Mutating a minibinder against a DsbD N-terminal domain

The starting design is a helical minibinder of 74 residues, modelled against strands and loops of a Myxococcales protein that contains a thiol:disulfide interchange protein DsbD N-terminal domain. All structures and binding outcomes here are computational predictions, and none has been measured.

Target sequence: MPTPTAQVQPEAPAEPSYTVDVEVPPKTMRGQEAIARVRVEPKAPWHINLDYPAKLRLQSSEAIELDATLLHKDDAERFDGEALVFSVLFTPQAKGQHSIAAEVDFAVCGDAACGPVTEAVQLAFEVGCHENDTGLC

Starting design: NLSPEEEREVERFVRARLPKVREKLARAGWPESGFYLRSLFAIDLRKNFGRYRAQGINFSNQAAVRSLERVLAQ

Modelled complex:
Amino acid sequence: MPTPTAQVQPEAPAEPSYTVDVEVPPKTMRGQEAIARVRVEPKAPWHINLDYPAKLRLQSSEAIELDATLLHKDDAERFDGEALVFSVLFTPQAKGQHSIAAEVDFAVCGDAACGPVTEAVQLAFEVGCHENDTGLC
Amino acid sequence: NLSPEEEREVERFVRARLPKVREKLARAGWPESGFYLRSLFAIDLRKNFGRYRAQGINFSNQAAVRSLERVLAQ
């Protein structure tokens, strides 16, 4: 029986490949501004789709003052085929362990497909007391 | 894409702001690094968007950050 000759098949859609990392400063202090970052990096051969309306949405809370709760792609620190980076300015209002819930919307494209992505992340950090803070420090 | 003139304007802005950003890093106790400098420039533009636009500054956060990276590499 003849072995079937392999045909070139359309490339099956590969799943988008990327990482989403959060970077939190080594120290945060109650009442003092701090910066965290959300970084998206596609894995080759995937690239960030620059036409997609990328954004970062952050949940507000009474424990954490946010400079902004919605960042658009034009607010991004970096937005090119290799990375999407948002910088988040926040001011903790209470000591202890806290986090900011966030969702990042972006798209990555490979050779055959583009895929929009929403990833939920938590920006987790500990809040200390400033040396002249008279609270429960 | 920025014209060469626009790129020079962005670099002038970055060089003028860099000492202030370094001062903020020092007050916050953060390391003086490209990571924090890039973030602070992006945040500064976002927070002061209207003021800078009124002064005729029309480049994006990304353009400022790219210019900063070039300045720091020199």
């Amino acid at each position: 029986m003849p072995t079937p000759t392999a045909q070139v098949q359309p490339e099956a859609p590969a799943e988008p490949s990327y990482t989403v990392d959060v970077e939190v400063p080594p120290k945060t202090m109650r009442g003092q501004e701090a910066i965290a970052r959300v970084r998206v990096e596609p894995k080759a051969p995937w690239h960030i789709n620059l036409d997609y309306p990328a954004k970062l949405r952050l949940q507000s809370s009474e424990a954490i003052e946010l400079d902004a709760t919605l960042l658009h792609k034009d607010d991004a620190e970096r937005f090119d085929g290799e990375a999407l980076v948002f910088s988040v300015l926040f001011t903790p209002q209470a000591k202890g362990q806290h986090s900011i819930a966030a969702e990042v919307d972006f798209a990555v494209c490979g050779d055959a497909a583009c895929g929009p992505v929403t990833e939920a992340v938590q920006l987790a950090f500990e809040v200390g007391c400033h040396e002249n803070d008279t609270g429960l420090c | 894409n920025l014209s060469p003139e626009e790129e020079r304007e962005v670099e002038r802005f970055v060089r003028a702001r860099l000492p202030k950003v370094r001062e903020k890093l020092a007050r916050a106790g953060w390391p003086e690094s490209g990571f924090y400098l890039r973030s602070l420039f992006a945040i500064d533009l976002r927070k002061n968007f209207g003021r800078y636009r009124a002064q005729g500054i029309n480049f994006s956060n990304q353009a400022a950050v790219r210019s900063l990276e070039r300045v720091l590499a020199q």

The binder's second helix makes most of the contacts. Its Ser39, Leu40 and Ile43 rest against target Ile35, while Arg38 and Arg46 form salt bridges with target Glu77 and Asp67. From the first helix, Lys24 pairs with target Glu33, beside the binder's loop residue Trp30. On the third helix, Asn61 and Gln62 hydrogen-bond to the target backbone between Lys73 and Ala76.

Each candidate mutates the incumbent, meaning the best design so far, and is compared with it.

1. Problem: Binder Ala28, on the first helix, only grazes target Gln32. What does Ala28 to Leu do? Solution: Predicted affinity is about the same, so the starting design stays. The candidate has no reliable pose, leaving it unclear whether the larger hydrophobic side chain finds anything to touch.

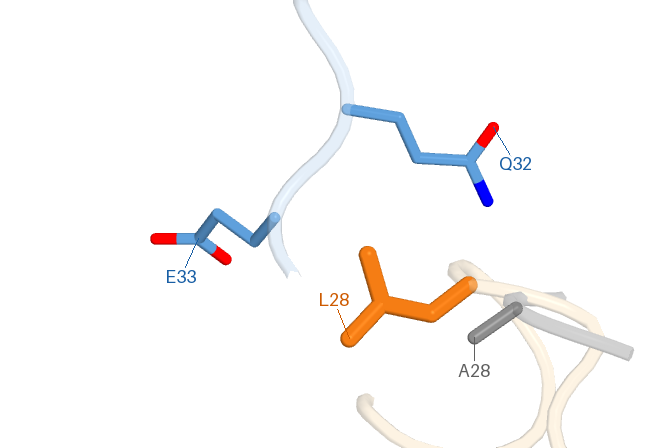
Ala28 to Leu near target Gln32 and Glu33, with the old side chain in gray, the new one in orange and target residues in blue. The close-ups each come from a single predicted structure, whose polar contacts are dashed; the text follows the consensus of the predictions, so the two can differ.

2. Problem: Binder Gly50, on the second helix, has no consistent target contact, and Val65, on the third, lies against target Glu77. How do Gly50 to Ala and Val65 to Leu fare together? Solution: The modelled interaction gets stronger, and this candidate becomes the incumbent. Ala50 stays clear of the target, and Leu65 still meets Glu77. Binder Asn61 trades its hydrogen bond to the target's Asp75 backbone for packing against Asp74, and binder Gln62 leaves target Arg78. Alanine may steady the helix and leucine may fit more snugly, but their effects cannot be separated.

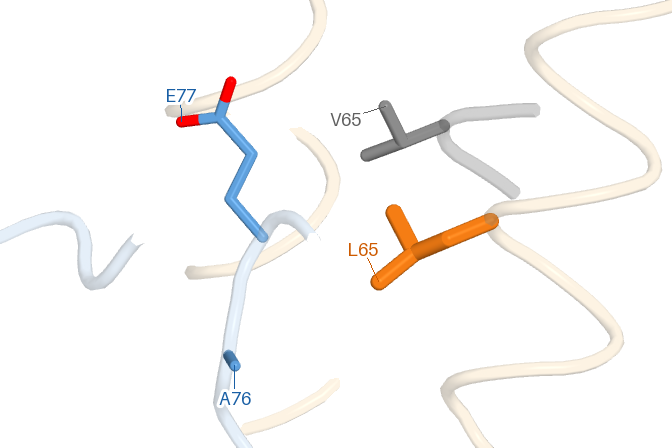
Val65 to Leu beside target Ala76 and Glu77.

3. Problem: Binder Asp44, on the second helix, makes no lasting contact with the target. Does Asp44 to Glu matter? Solution: Predicted affinity is lower, and the mutation is dropped. Glu44 keeps the negative charge and is equally out of contact, so the interface offers no explanation.

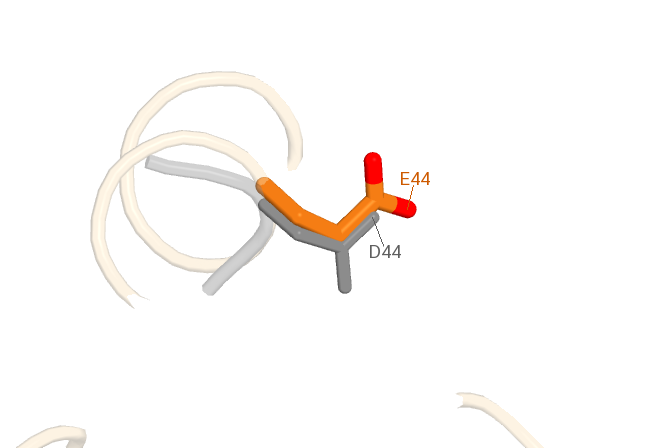
Asp44 to Glu, with no target residue close enough to draw.

4. Problem: Binder Ile43, on the second helix, nestles against target Ile35, Ser87 and Leu89. What follows from Ile43 to Thr? Solution: The candidate is expected to be a much weaker binder and is set aside. It yields no trustworthy pose. Threonine is smaller and polar, so it probably covers this largely hydrophobic strand surface poorly.

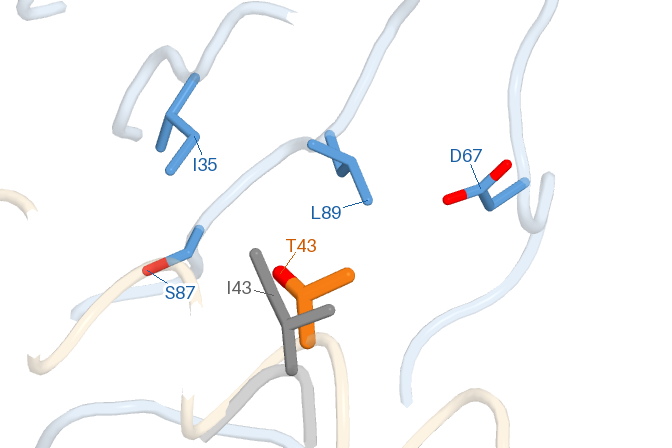
Ile43 to Thr among target Ile35, Asp67, Ser87 and Leu89.

5. Problem: Binder Asn61, on the third helix, leans on target Asp74. What is the effect of Asn61 to Asp? Solution: The mutation is predicted to destabilize the complex greatly, so Asn61 stays. No dependable pose emerges. A likely cause is repulsion between the new carboxylate and target Asp74 and Asp75, along with loss of the amide's ability to donate hydrogen bonds.

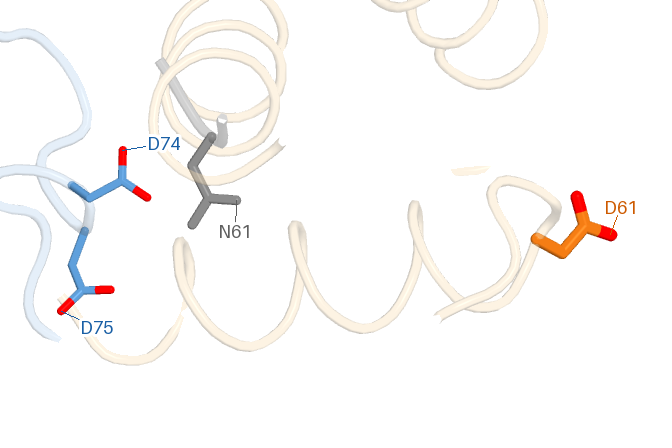
Asn61 to Asp, overlaid on the incumbent's pose near target Asp74 and Asp75.

6. Problem: Binder Phe35, on the second helix, presses against target Arg37. What happens with Phe35 to Ala? Solution: The mutation is predicted to boost binding, giving a new incumbent. Ala35 only brushes target Arg37 and Glu77, while binder Gln62 gains a hydrogen bond to the target's Asp74 backbone. Perhaps the bulky ring fits awkwardly on this charged surface, and removing it lets the binder settle.

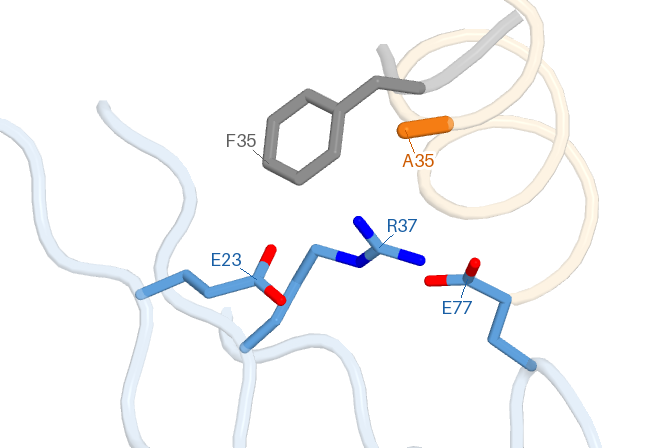
Phe35 to Ala near target Glu23, Arg37 and Glu77.

7. Problem: Binder Arg17, on the first helix, has no regular partner on the target. How does Arg17 to Gln compare? Solution: The modelled interaction is essentially unchanged, and the incumbent stands. Gln17 also stays off the interface, which probably explains why the lost charge matters little. Elsewhere, binder Lys47 gains a salt bridge to target Asp67, while binder Gln62 loses hold of target Asp74.

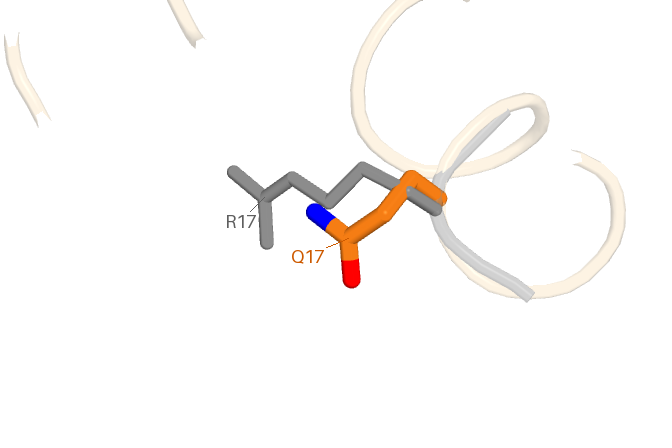
Arg17 to Gln, with no target residue near enough to show.

8. Problem: Binder Arg38, on the second helix, packs against target Glu77 and forms a salt bridge with it, but also sits near the like charge of target Arg37. What does Arg38 to Glu bring? Solution: Predicted affinity is far lower, and Arg38 is kept. The candidate cannot be placed with confidence. Any attraction to Arg37 is presumably outweighed by turning the Glu77 salt bridge into a repulsion.

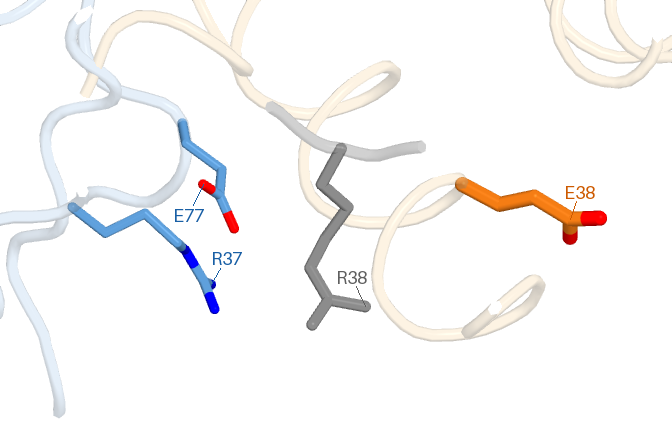
Arg38 to Glu, overlaid on the incumbent's pose beside target Arg37 and Glu77.

9. Problem: Binder Arg46, on the second helix, forms a salt bridge with target Asp67, lies against Leu71 and Asp75, and hydrogen-bonds to the Ser87 backbone. Binder Gln62, on the third, hydrogen-bonds to the backbone of target Lys73, Asp74 and Ala76. What comes of Arg46 to Tyr with Gln62 to Met? Solution: The pair is predicted to diminish binding sharply and is discarded. The pose is uncertain. Tyrosine lacks the positive charge and methionine lacks the hydrogen-bonding amide, so either or both could be responsible.

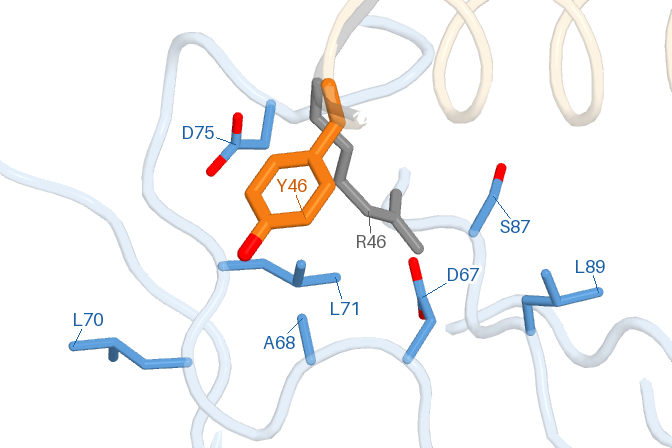
Arg46 to Tyr, overlaid on the incumbent's pose, with target residues including Asp67, Leu71, Asp75 and Ser87.

10. Problem: Binder Ile43 still touches target Ile35, Ser87 and Leu89. How does Ile43 to Val perform? Solution: The modelled interaction gets much weaker, so isoleucine remains. Val43 reaches only Leu89, and the salt bridge from binder Lys24 to target Glu33 disappears. Together with the threonine result, this suggests that the site needs isoleucine's reach as well as a nonpolar surface.

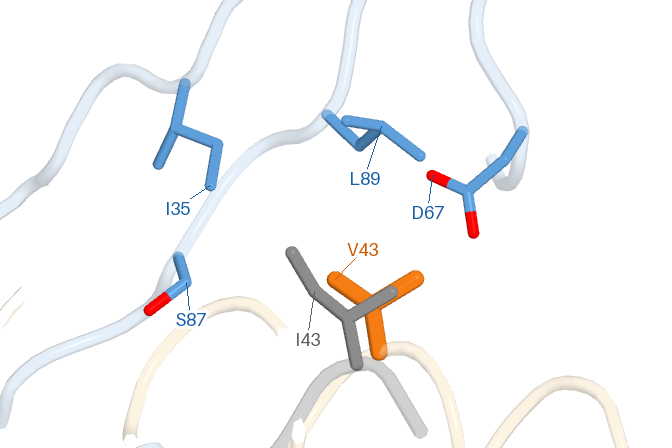
Ile43 to Val among target Ile35, Asp67, Ser87 and Leu89.

11. Problem: On the binder's second helix, Arg38 pairs with target Glu77, while Lys47 only skims target Asp67 and Leu89. What do Arg38 to His and Lys47 to Leu do together? Solution: This candidate is expected to be a far weaker binder, and neither mutation is kept. No reliable pose is found. Histidine is shorter and mostly neutral, so it probably cannot sustain the Glu77 salt bridge, though removing the lysine's charge near Asp67 may also contribute.

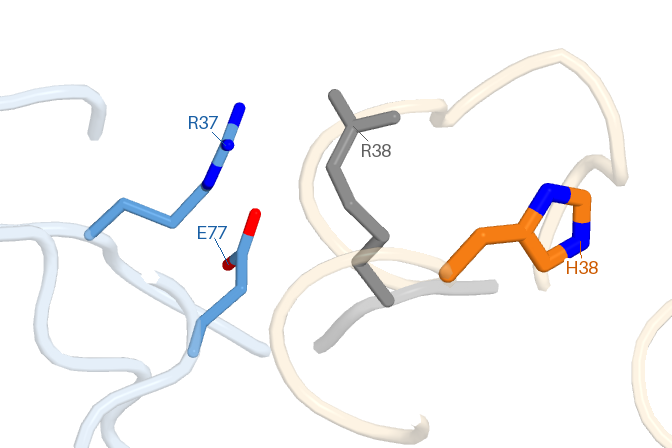
Arg38 to His, overlaid on the incumbent's pose beside target Arg37 and Glu77.

12. Problem: Binder Arg46 links target Asp67 and the Ser87 backbone while lying along Leu71 and Asp75. What is the result of Arg46 to Lys? Solution: Predicted affinity falls steeply, and the incumbent holds. With no dependable pose to inspect, the inference is that positive charge alone is insufficient. Arginine's longer reach and flat guanidinium group can engage several partners in a way that lysine's amine may not.

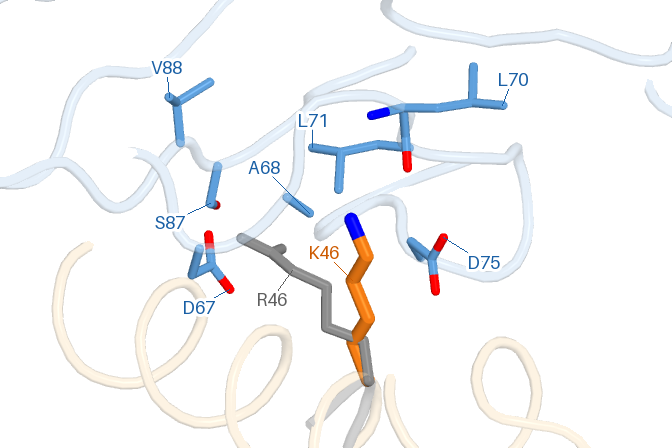
Arg46 to Lys, overlaid on the incumbent's pose, with target residues including Asp67, Leu71, Asp75 and Ser87.

13. Problem: The surroundings of binder Arg46 include both hydrophobic target Leu71 and acidic Asp67. How does Arg46 to Phe fare? Solution: The mutation is predicted to destabilize the complex severely and is not adopted. The binder's placement is again uncertain. A rigid, uncharged ring might pack against leucine, but it offers neither a salt bridge nor a hydrogen bond, which likely costs more.

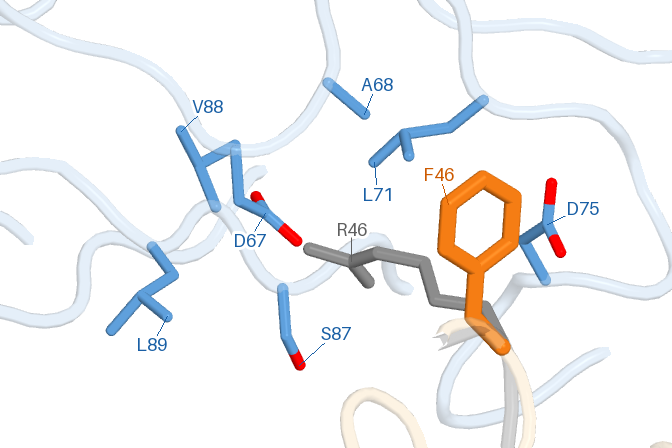
Arg46 to Phe, overlaid on the incumbent's pose, with target residues including Asp67, Leu71, Asp75 and Leu89.

14. Problem: Binder Ser60, in the loop before the third helix, lightly touches target Asp74. What does Ser60 to His change? Solution: Predicted affinity stays about level, so Ser60 is retained. His60 touches Asp74 just as lightly, suggesting that this position is peripheral. The salt bridge between binder Lys24 and target Glu33 lapses without evident cost.

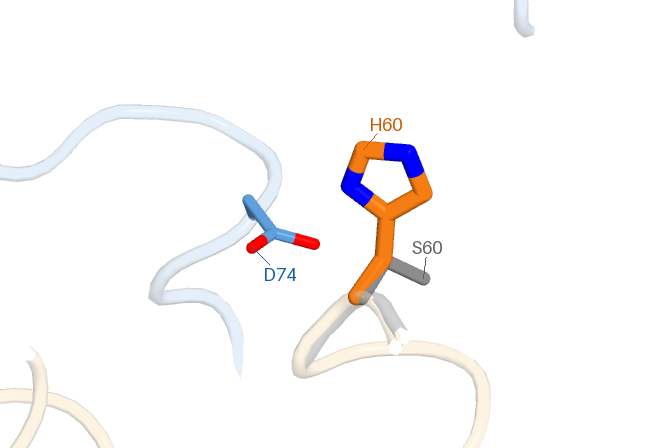
Ser60 to His next to target Asp74.

15. Problem: Binder Arg46 combines packing on target Leu71 and Asp75 with polar bonds to Asp67 and Ser87. What happens with Arg46 to Met? Solution: The modelled interaction gets far weaker, and arginine stays. Met46 packs against target Ala68, Leu71 and Asp75 but makes neither polar bond, and binder Lys47 takes up a salt bridge with Asp67. Considering the lysine result too, the site appears to need arginine's particular combination of shape and charge.

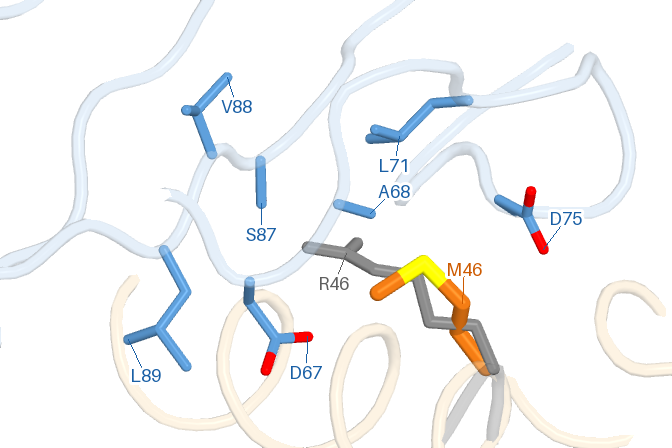
Arg46 to Met, with target residues including Asp67, Ala68, Leu71 and Asp75.

16. Problem: Binder Ala28 still makes only glancing contact with target Gln32. What is the effect of Ala28 to Arg? Solution: The candidate is expected to be a stronger binder and becomes the incumbent. Arg28 forms a salt bridge with target Glu33, replacing the one from binder Lys24. Binder Lys47 pairs with target Asp67 and binder Asn61 hydrogen-bonds to the target's Asp74 backbone, while binder Ile43 and Arg46 lose contact with target Ser87. Since leucine makes no appreciable difference here, the gain probably comes from a positive charge that reaches Glu33.

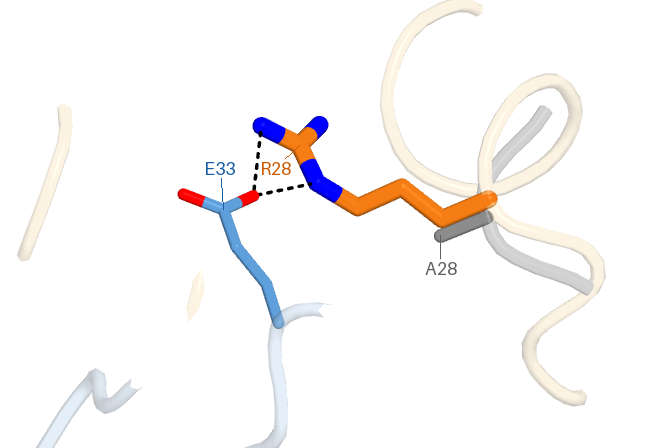
Ala28 to Arg beside target Glu33.

17. Problem: On the binder's second helix, Ala35 just brushes target Arg37 and Glu77, and Phe49 has no persistent target contact. How do Ala35 to Phe and Phe49 to Leu compare with the incumbent? Solution: They are predicted to diminish binding greatly and are dropped. Phe35 packs against target Glu23 and Arg37 and hydrogen-bonds to Arg37 through its backbone, while Leu49 stays off the interface. Binder Ile43, Arg46 and Gln62 regain earlier contacts, but Asn61 and Gln62 lose hydrogen bonds to the backbone of target Asp74 and Phe79, respectively. The ring may shift the binder unfavorably, although Leu49 could also disturb its fold.

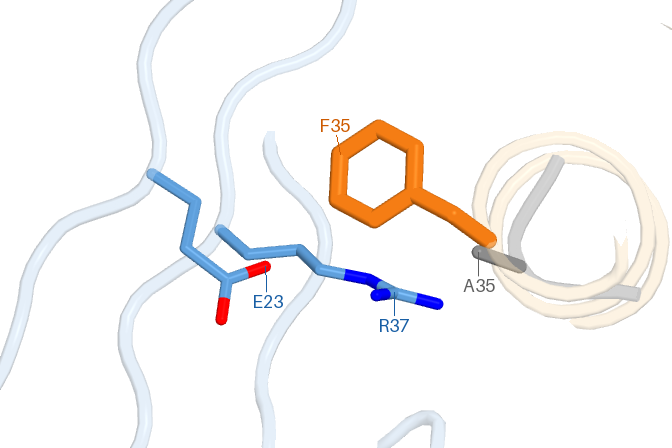
Ala35 to Phe near target Glu23 and Arg37.

18. Problem: Binder Ala35 sits lightly by target Arg37 and Glu77, and binder Asp44 remains out of steady contact. What results from Ala35 to Phe with Asp44 to Glu? Solution: Predicted affinity is much lower, leaving the incumbent in place. Phe35 again packs and hydrogen-bonds at Arg37, while Glu44 finds no target partner. Binder Leu40 loses target Ile35, and Asn61 loses its bond to the target's Asp74 backbone. Both Phe35 and Glu44 look unfavorable in earlier single-mutation comparisons, so both may contribute.

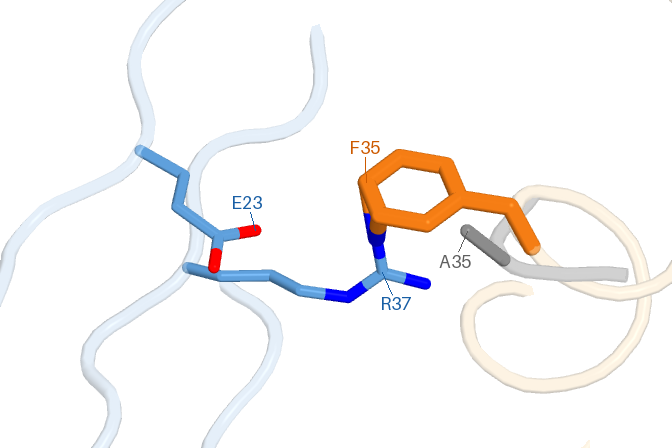
Ala35 to Phe, with target Glu23 and Arg37 drawn.

The best design is candidate 16, which carries Ala28 to Arg, Phe35 to Ala, Gly50 to Ala and Val65 to Leu. Its interface is modelled with confidence, and its predicted affinity is far higher than the starting design's.

Final design: NLSPEEEREVERFVRARLPKVREKLARRGWPESGAYLRSLFAIDLRKNFARYRAQGINFSNQAALRSLERVLAQ

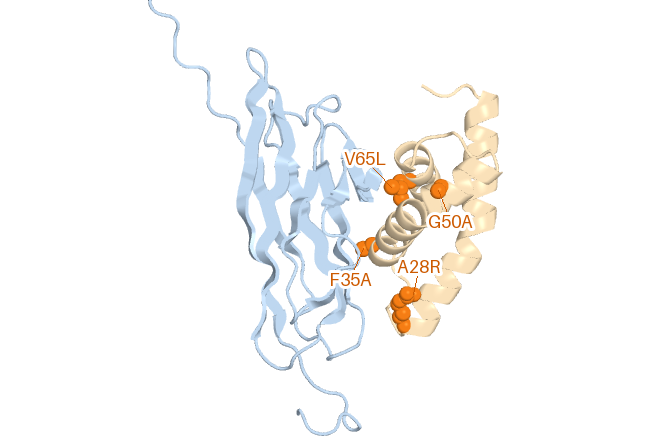
The final complex, with the target in pale blue, the binder in pale orange and the side chains that differ from the start as orange spheres.

Against this target, the predictions favor a hydrophobic center bordered by positive side chains. Binder Ile43 covers target Ile35 and Leu89, with Trp30, Tyr36, Ser39 and Leu40 also gathered on Ile35. Arginines at binder positions 28, 38 and 46 pair with target Glu33, Glu77 and Asp67, respectively, and Lys47 joins in at Asp67. The neutral amides of binder Asn61 and Gln62 suit the target backbone around Asp74. A small alanine is preferred at binder position 35, and Ala50 and Leu65 are favored as a pair.

The predictions argue against shortening Ile43, replacing Arg46 even with lysine, or placing acids at binder positions 38 and 61, where they face the target's own acids. They also disfavor phenylalanine at binder position 35 and, for reasons the contacts do not reveal, glutamate at position 44.